Designing a minibinder against YaaA

The target is the S4 domain-containing protein YaaA, from the Terrabacteria group.

Target sequence: MEIKIDSDYIKLDQALKYADVVSTGGHAKILIQDGFVKVNGEVETRRGKKLRSGDTVEVEGEIITIV

Starting binder sequence: SLLEAVLREARRHYEEIKKLVAGRSERLRKEVERRYKVARKIIKQGAKEFAGESPEVQSRKLRKLARKLMRMLRRKAEREVAKEEQ

Predicted complex (target, then binder):
């Protein structure tokens, strides 16, 4: 799936919520901090990681592309 | 309590998912268990986040959250099983 952003970046936890991959802030926080989320193929544990156009997020078999 | 009822329902789904991976590698079985324990943490946190809502809204939101988590776990387990069968 793709997320179109108008700004320079979107934070990782915001991207997961926007994509409806997670239901709550706590859902996003726990998934990220417990190592279930990859950004550009590498595990990311910072919920505030800045994602820019071209970045990919993989979580629970879902792939999110920032555009 | 609502939390106990929701966790009990999630446990039932987890038992079904365990059957999907029962004949698979120890790594896959342990990964499914680890992800289930994380799902329980998320459900418990959700109960705290929804505590300010009406009882009906709390029930609806917490059950929706738990069902989403168990669906995600099942999909992950199914994909990993398919990979091992290649």
């Amino acid at each position: 799936m793709e997320i179109k952003i108008d700004s320079d970046y979107i934070k990782l936890d915001q991207a997961l919520k926007y994509a409806d991959v997670v239901s709550t802030g706590g859902h996003a926080k726990i998934l990220i901090q417990d190592g279930f989320v990859k950004v550009n193929g590498e595990v990311e544990t910072r919920r505030g990681k800045k994602l820019r156009s071209g970045d990919t997020v993989e979580v629970e078999g879902e792939i999110i592309t920032i555009v | 309590s609502l939390l106990e009822a929701v966790l009990r329902e999630a446990r039932r789904h987890y038992e079904e998912i365990k059957k999907l991976v029962a004949g698979r590698s120890e790594r896959l079985r342990k990964e499914v268990e680890r992800r289930y324990k994380v799902a329980r943490k998320i459900i418990k946190q959700g109960a705290k986040e929804f505590a300010g809502e009406s009882p009906e809204v709390q029930s609806r939101k917490l059950r929706k959250l738990a069902r989403k988590l168990m669906r995600m776990l099942r999909r992950k387990a199914e994909r990993e099983v398919a990979k091992e069968e290649q």

All structures and effects on binding described here are computed predictions, not measurements.

1. Would a variant with Glu49His and Phe50Ser outcompete the starting binder for the target? Prediction: No, it would plausibly lose by a wide margin. In binder helix 2, Glu49 hydrogen-bonds to the backbone of target Gly26, and Phe50 rests against target Thr24. The variant cannot be placed reliably on the target, perhaps because it gives up one or both contacts. The starting binder remains the parent sequence.

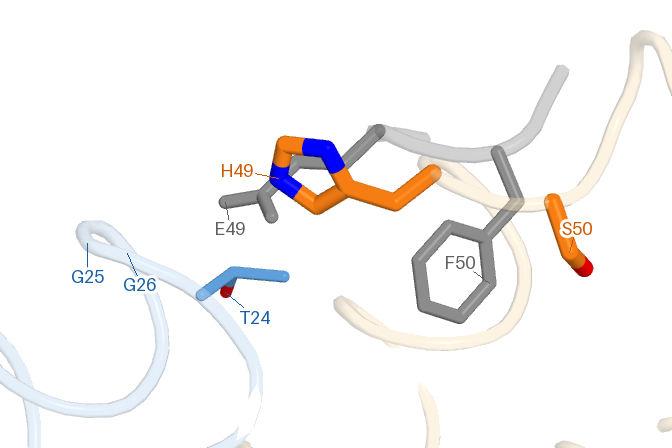
Glu49His and Phe50Ser beside target Thr24, Gly25 and Gly26, with old side chains gray, new ones orange and target residues blue. Dashes in these pictures mark polar contacts in a single prediction; the text counts only contacts that most of the models share.

2. If the parent sequence acquires Lys41Arg and Lys68Arg, which way does binding move? Prediction: Upward, most likely. In helix 2, Arg41 keeps lysine's contact with target Ile30 and salt bridge to Asp34. In helix 3, Arg68 still meets the target's Asp20 backbone and Val22, and adds a salt bridge to Asp20, packing against Val21 and a hydrogen bond to Ser23. Arginine's broad, donor-rich tip may suit this target loop, although the step does not separate the substitutions. Both are carried forward.

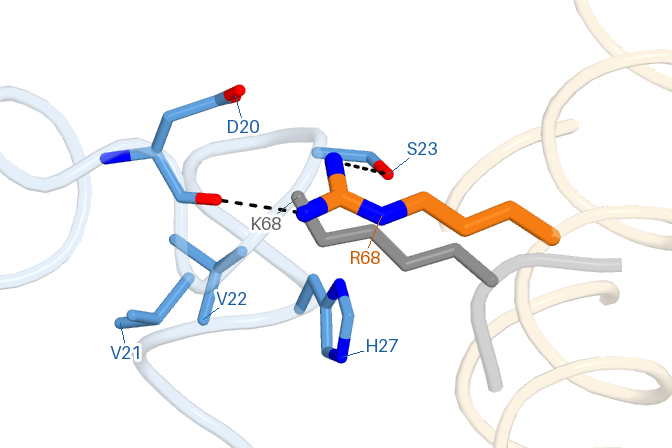
Lys68Arg beside target Asp20, Val21, Val22, Ser23 and His27.

3. What is the net effect on binding of Met72Ser? Prediction: Essentially none. Met72, in binder helix 3, lies against target Glu60, whereas serine hydrogen-bonds to it. The polar contact may compensate for the lost packing. The parent sequence keeps methionine.

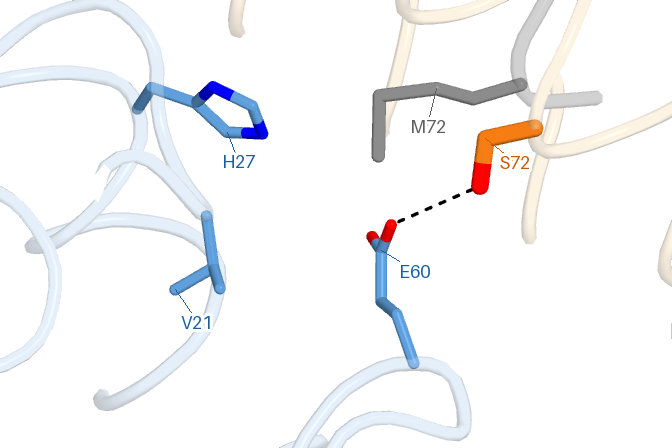
Met72Ser with target Val21, His27 and Glu60.

4. Would a variant with Ile42Phe and Leu65Thr outcompete the parent sequence? Prediction: No, it would plausibly fall far behind. Ile42 in helix 2 sits against target His27 and Ile30, while Leu65 in helix 3 only grazes target Ser23. No dependable bound structure emerges for the variant, which is dropped. A phenyl ring may be too bulky at position 42, but threonine, a poorer helix former than leucine, could also contribute.

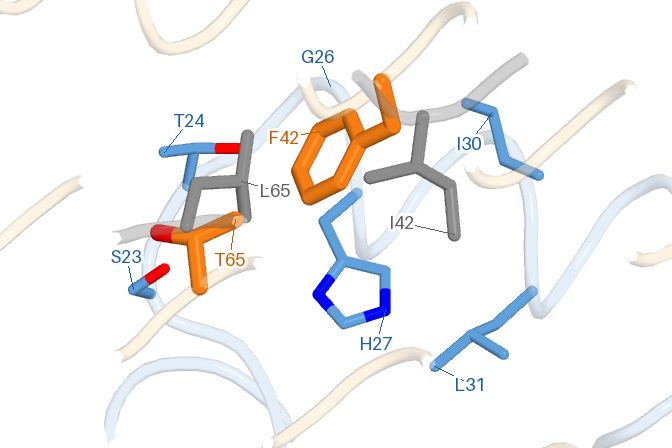
Ile42Phe and Leu65Thr with target residues including Ser23, His27, Ile30 and Leu31.

5. Suppose the parent sequence takes on Ile42Tyr and Arg68Asn: where does binding go? Prediction: Sharply downward, most likely. The binder's position becomes uncertain, and neither substitution is kept. Tyrosine may crowd target His27 and Ile30, where isoleucine fits, and the short, neutral asparagine probably cannot reproduce arginine's bonds to target Asp20 and Ser23.

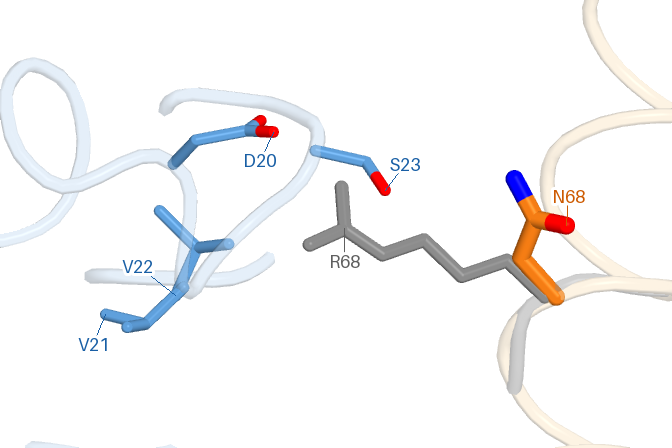
Arg68Asn overlaid on the parent pose, with target Asp20 through Ser23.

6. What does Arg34Val do to binding overall? Prediction: It has about no net effect. Binder Arg34, in helix 2, leans on target Phe36, while valine makes no lasting contact with the target. That contact therefore seems dispensable, but with nothing gained, Arg34 stays.

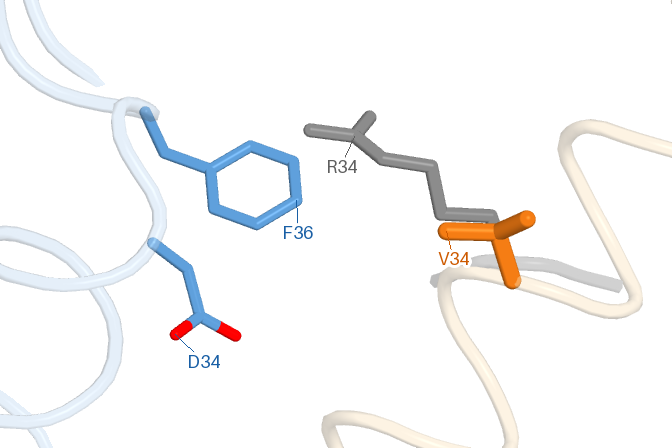
Binder substitution Arg34Val with target Asp34 and Phe36.

7. Would Arg35Met with Leu69Phe beat the parent sequence for the target? Prediction: No, it would plausibly lose. In helix 2, Met35 retains contact with target Phe36 but lacks arginine's salt bridge to target Glu60. In helix 3, Phe69 meets target Leu31 and Phe36, whereas leucine meets His27. The interface also shifts elsewhere: binder Glu49 gains contact with target Thr24, and binder Leu65 with target His27, but binder Arg34 and Arg41 lose their packing, and Arg68 its salt bridge to target Asp20. The lost charge pairs may outweigh the new packing, and the variant is set aside.

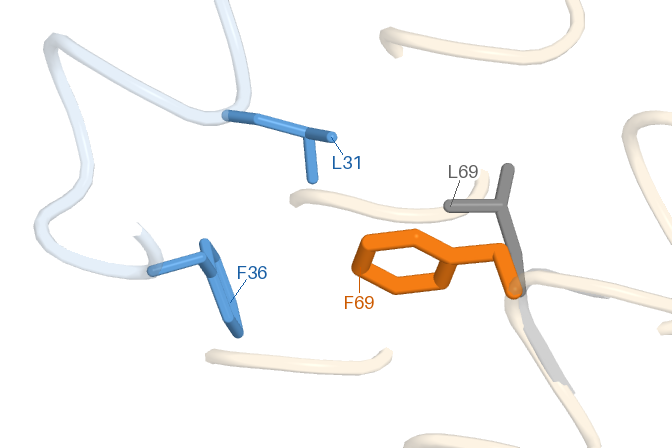
Leu69Phe with target Leu31 and Phe36, the old binder overlaid on the new pose.

8. If Arg41Trp enters the parent sequence, in which direction does binding move? Prediction: Steeply downward, most likely. Arg41 lays its chain along target Ile30 and pairs its charge with target Asp34. With tryptophan, no convincing complex forms. As this substitution stands alone, it suggests that the site needs a positive charge, a slender and flexible side chain, or both. Arg41 is retained.

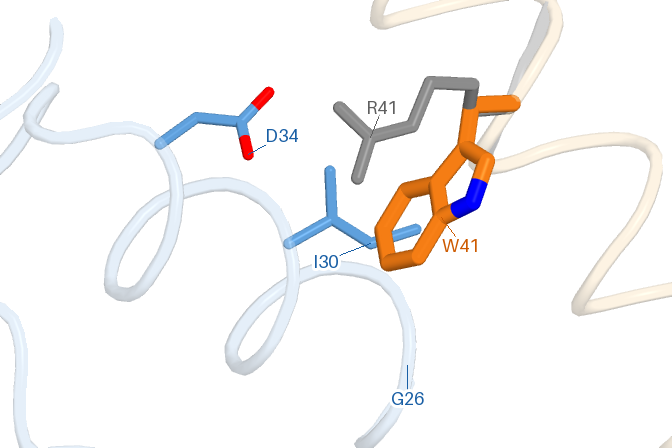
Arg41Trp overlaid on the parent pose, with target Gly26, Ile30 and Asp34.

9. What is the net effect of combining Arg35Ile and Arg68Val? Prediction: A large loss in binding. These short, branched hydrocarbons cannot replace the arginines' salt bridges to target Glu60 and Asp20, nor Arg68's side-chain hydrogen bonding. That may be why the variant has no reliable placement. It is not carried forward.

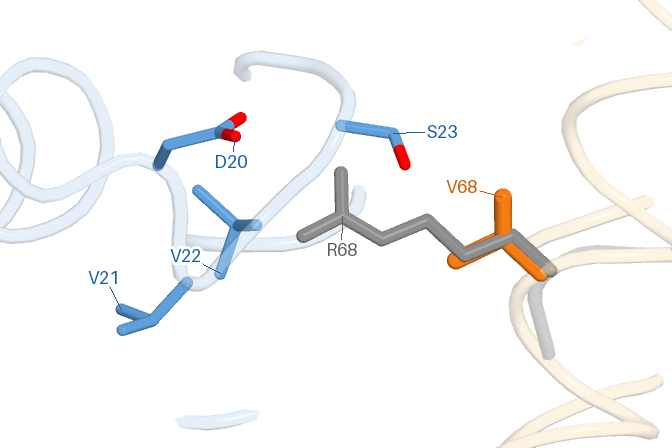
Arg68Val overlaid on the parent pose, with target Asp20 through Ser23.

10. Would a binder bearing Arg41Trp and Arg68Tyr outcompete the parent sequence? Prediction: No, it would plausibly lose heavily. Aromatic rings replace the charged partners of target Asp34 and Asp20, and the bound arrangement is unresolved. Arg41Trp is already very damaging alone in step 8, so this says little about tyrosine at position 68. Both arginines stay.

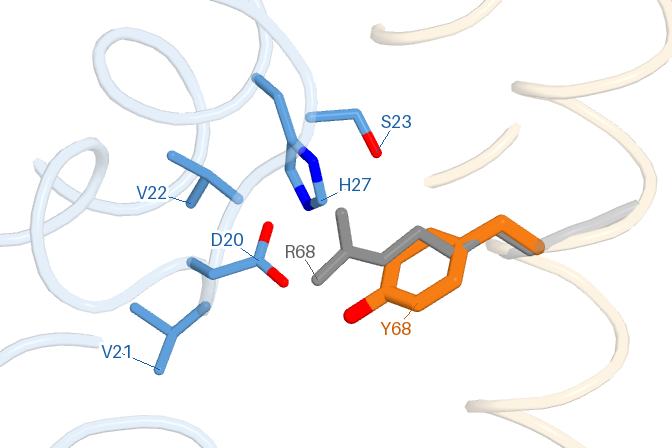
Arg68Tyr overlaid on the parent pose, with target Asp20 through Ser23 and His27.

11. Should the parent sequence acquire Ala47Asn and Ala66Met, which way would binding shift? Prediction: Upward, most likely. Neither position 47 in helix 2 nor position 66 in helix 3 touches the target consistently, before or after, so the contacts do not explain the gain. Both substitutions join the parent sequence.

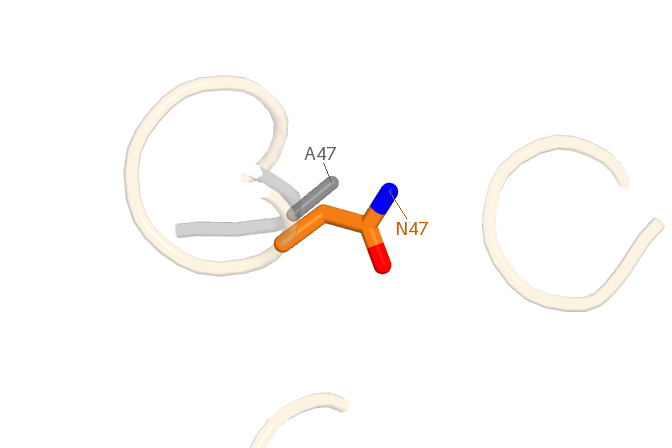
Ala47Asn, with no target residue near enough to be drawn.

12. How does Ile42Asn affect binding on balance? Prediction: It brings a large net loss. Asparagine is close to isoleucine in size but polar, and the variant has no well-defined position on the target. Hydrophobic packing against target His27 and Ile30 thus appears important, though asparagine could also weaken the helix. Ile42 remains.

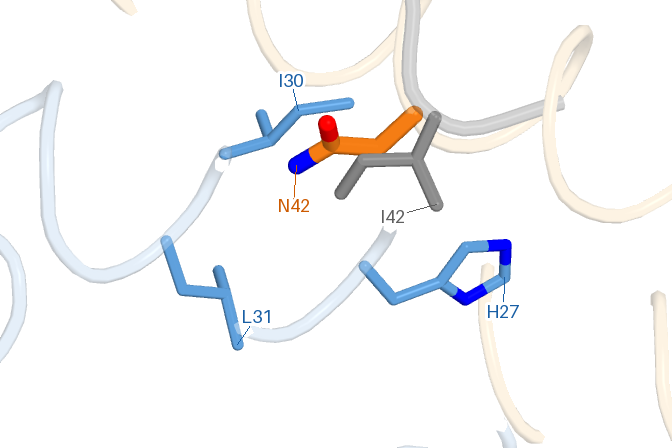
Ile42Asn with target His27, Ile30 and Leu31.

13. Would the Arg41Tyr variant win out over the parent sequence? Prediction: No, it would plausibly trail far behind. Like tryptophan, tyrosine yields no trustworthy complex and is discarded. Its hydroxyl can hydrogen-bond, but a rigid, neutral ring seems a poor replacement for a chain that runs past target Ile30 to form a salt bridge with Asp34.

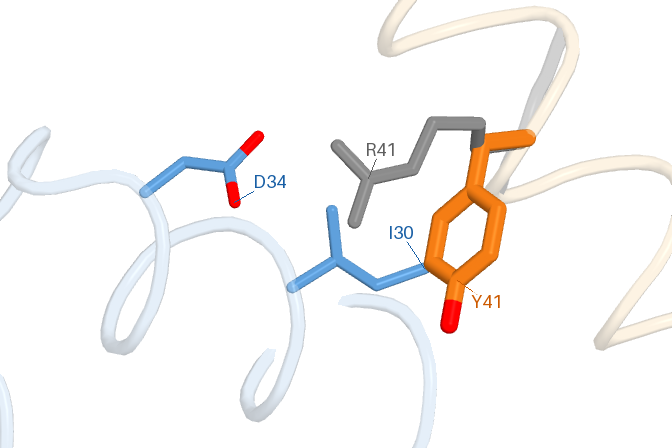
Arg41Tyr overlaid on the parent pose, with target Ile30 and Asp34.

14. With Phe50Leu and Arg68Lys in the parent sequence, where would binding head? Prediction: Downward, most likely. Leu50 does not hold phenylalanine's contact with target Thr24. Lys68 keeps the bonds to target Asp20 and packs against Val21, Val22 and His27, but lacks arginine's hydrogen bonds to Ser23 and the Val21 backbone. Either substitution could be responsible, and a new hydrogen bond from binder Arg79 to the backbone of target Glu60 apparently does not compensate. Neither is adopted.

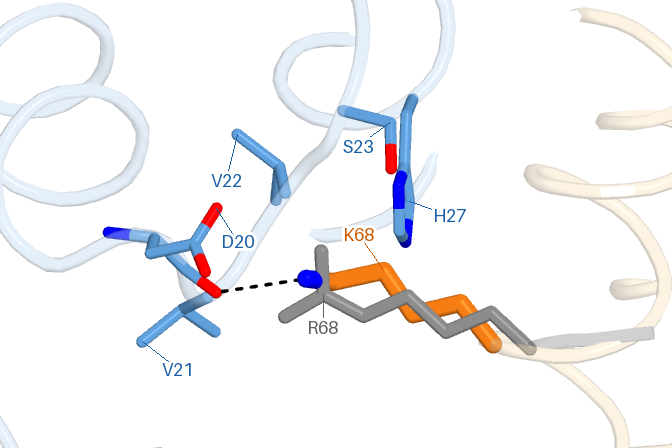
Arg68Lys with target Asp20 through Ser23 and His27.

15. What is the net result of Arg35Leu together with Met72Ser? Prediction: A loss in binding. Leu35 still touches target Phe36 but cannot form the salt bridge to Glu60. Met72 in this parent sequence rests on target His27 and Glu60, while serine only brushes Glu60. Since Met72Ser is neutral on an earlier parent in step 3, the missing salt bridge is the likelier cause, although the substitutions may compound each other. The parent sequence is unchanged.

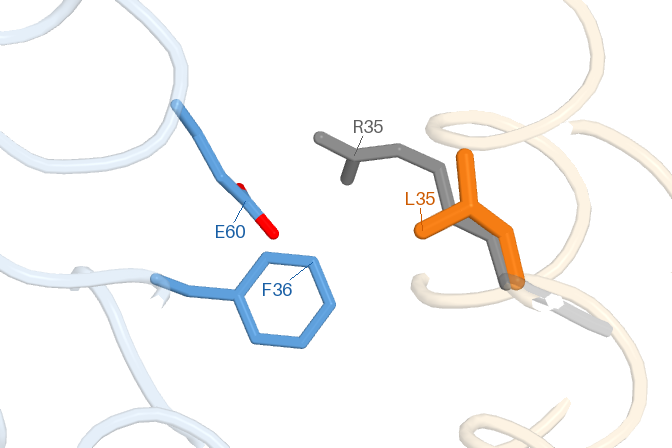
Arg35Leu with target Phe36 and Glu60.

16. Would the Met72Trp variant outcompete the parent sequence? Prediction: Yes, plausibly by a wide margin. Where methionine touches target His27 and Glu60, tryptophan spreads across target Leu31, Phe36 and Glu60, and also hydrogen-bonds to Glu60. Its broad ring and NH donor seem well suited to a hydrophobic patch with an acidic edge. The substitution is kept.

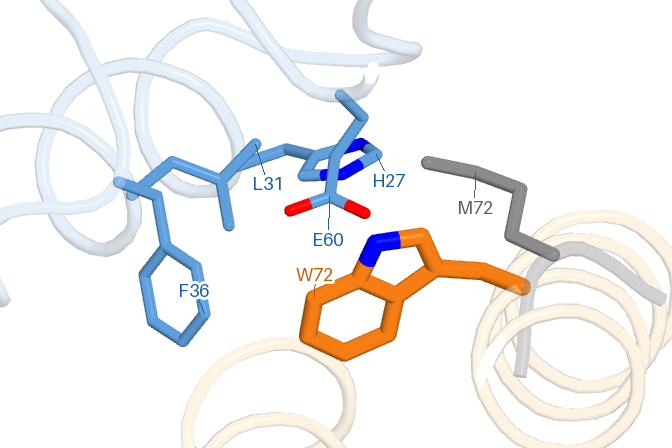
Met72Trp with target His27, Leu31, Phe36 and Glu60.

The best design overall carries Lys41Arg, Ala47Asn, Ala66Met, Lys68Arg and Met72Trp. It is predicted to bind far better than the starting binder, with a confidently modelled interface.

Final sequence: SLLEAVLREARRHYEEIKKLVAGRSERLRKEVERRYKVARRIIKQGNKEFAGESPEVQSRKLRKLMRRLMRWLRRKAEREVAKEEQ

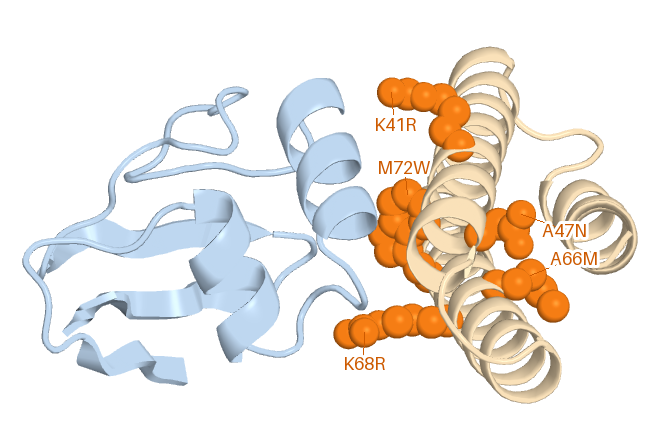
The whole final complex, with the target pale blue, the binder pale orange and side chains that differ from the start as orange spheres.

What does this target want from a binder?

The predictions favor hydrophobic packing flanked by positive charges that meet the target's acidic residues. On binder helix 2, they favor isoleucine at 42 against target His27 and Ile30, a long cationic side chain at 41 for target Asp34, and arginine at 35 for target Phe36 and Glu60. On helix 3, they favor arginine at 68 to engage the target loop from Asp20 to Ser23, and tryptophan at 72 to cover target Leu31 and Phe36 while bonding to Glu60. That tryptophan is the only gain traced to a single substitution.

Binder Glu49, Phe50 and Leu69 seem worth keeping, although they are changed only in pairs of substitutions, as are positions 35 and 68. Binder Arg34 appears replaceable, and Asn47 with Met66 is favored for reasons that remain unclear.

The predictions most directly disfavor tryptophan or tyrosine at binder position 41 and asparagine at 42. Combinations that put an aromatic ring at 42, or remove the positive charge at 35 or 68, are also expected to bind less well.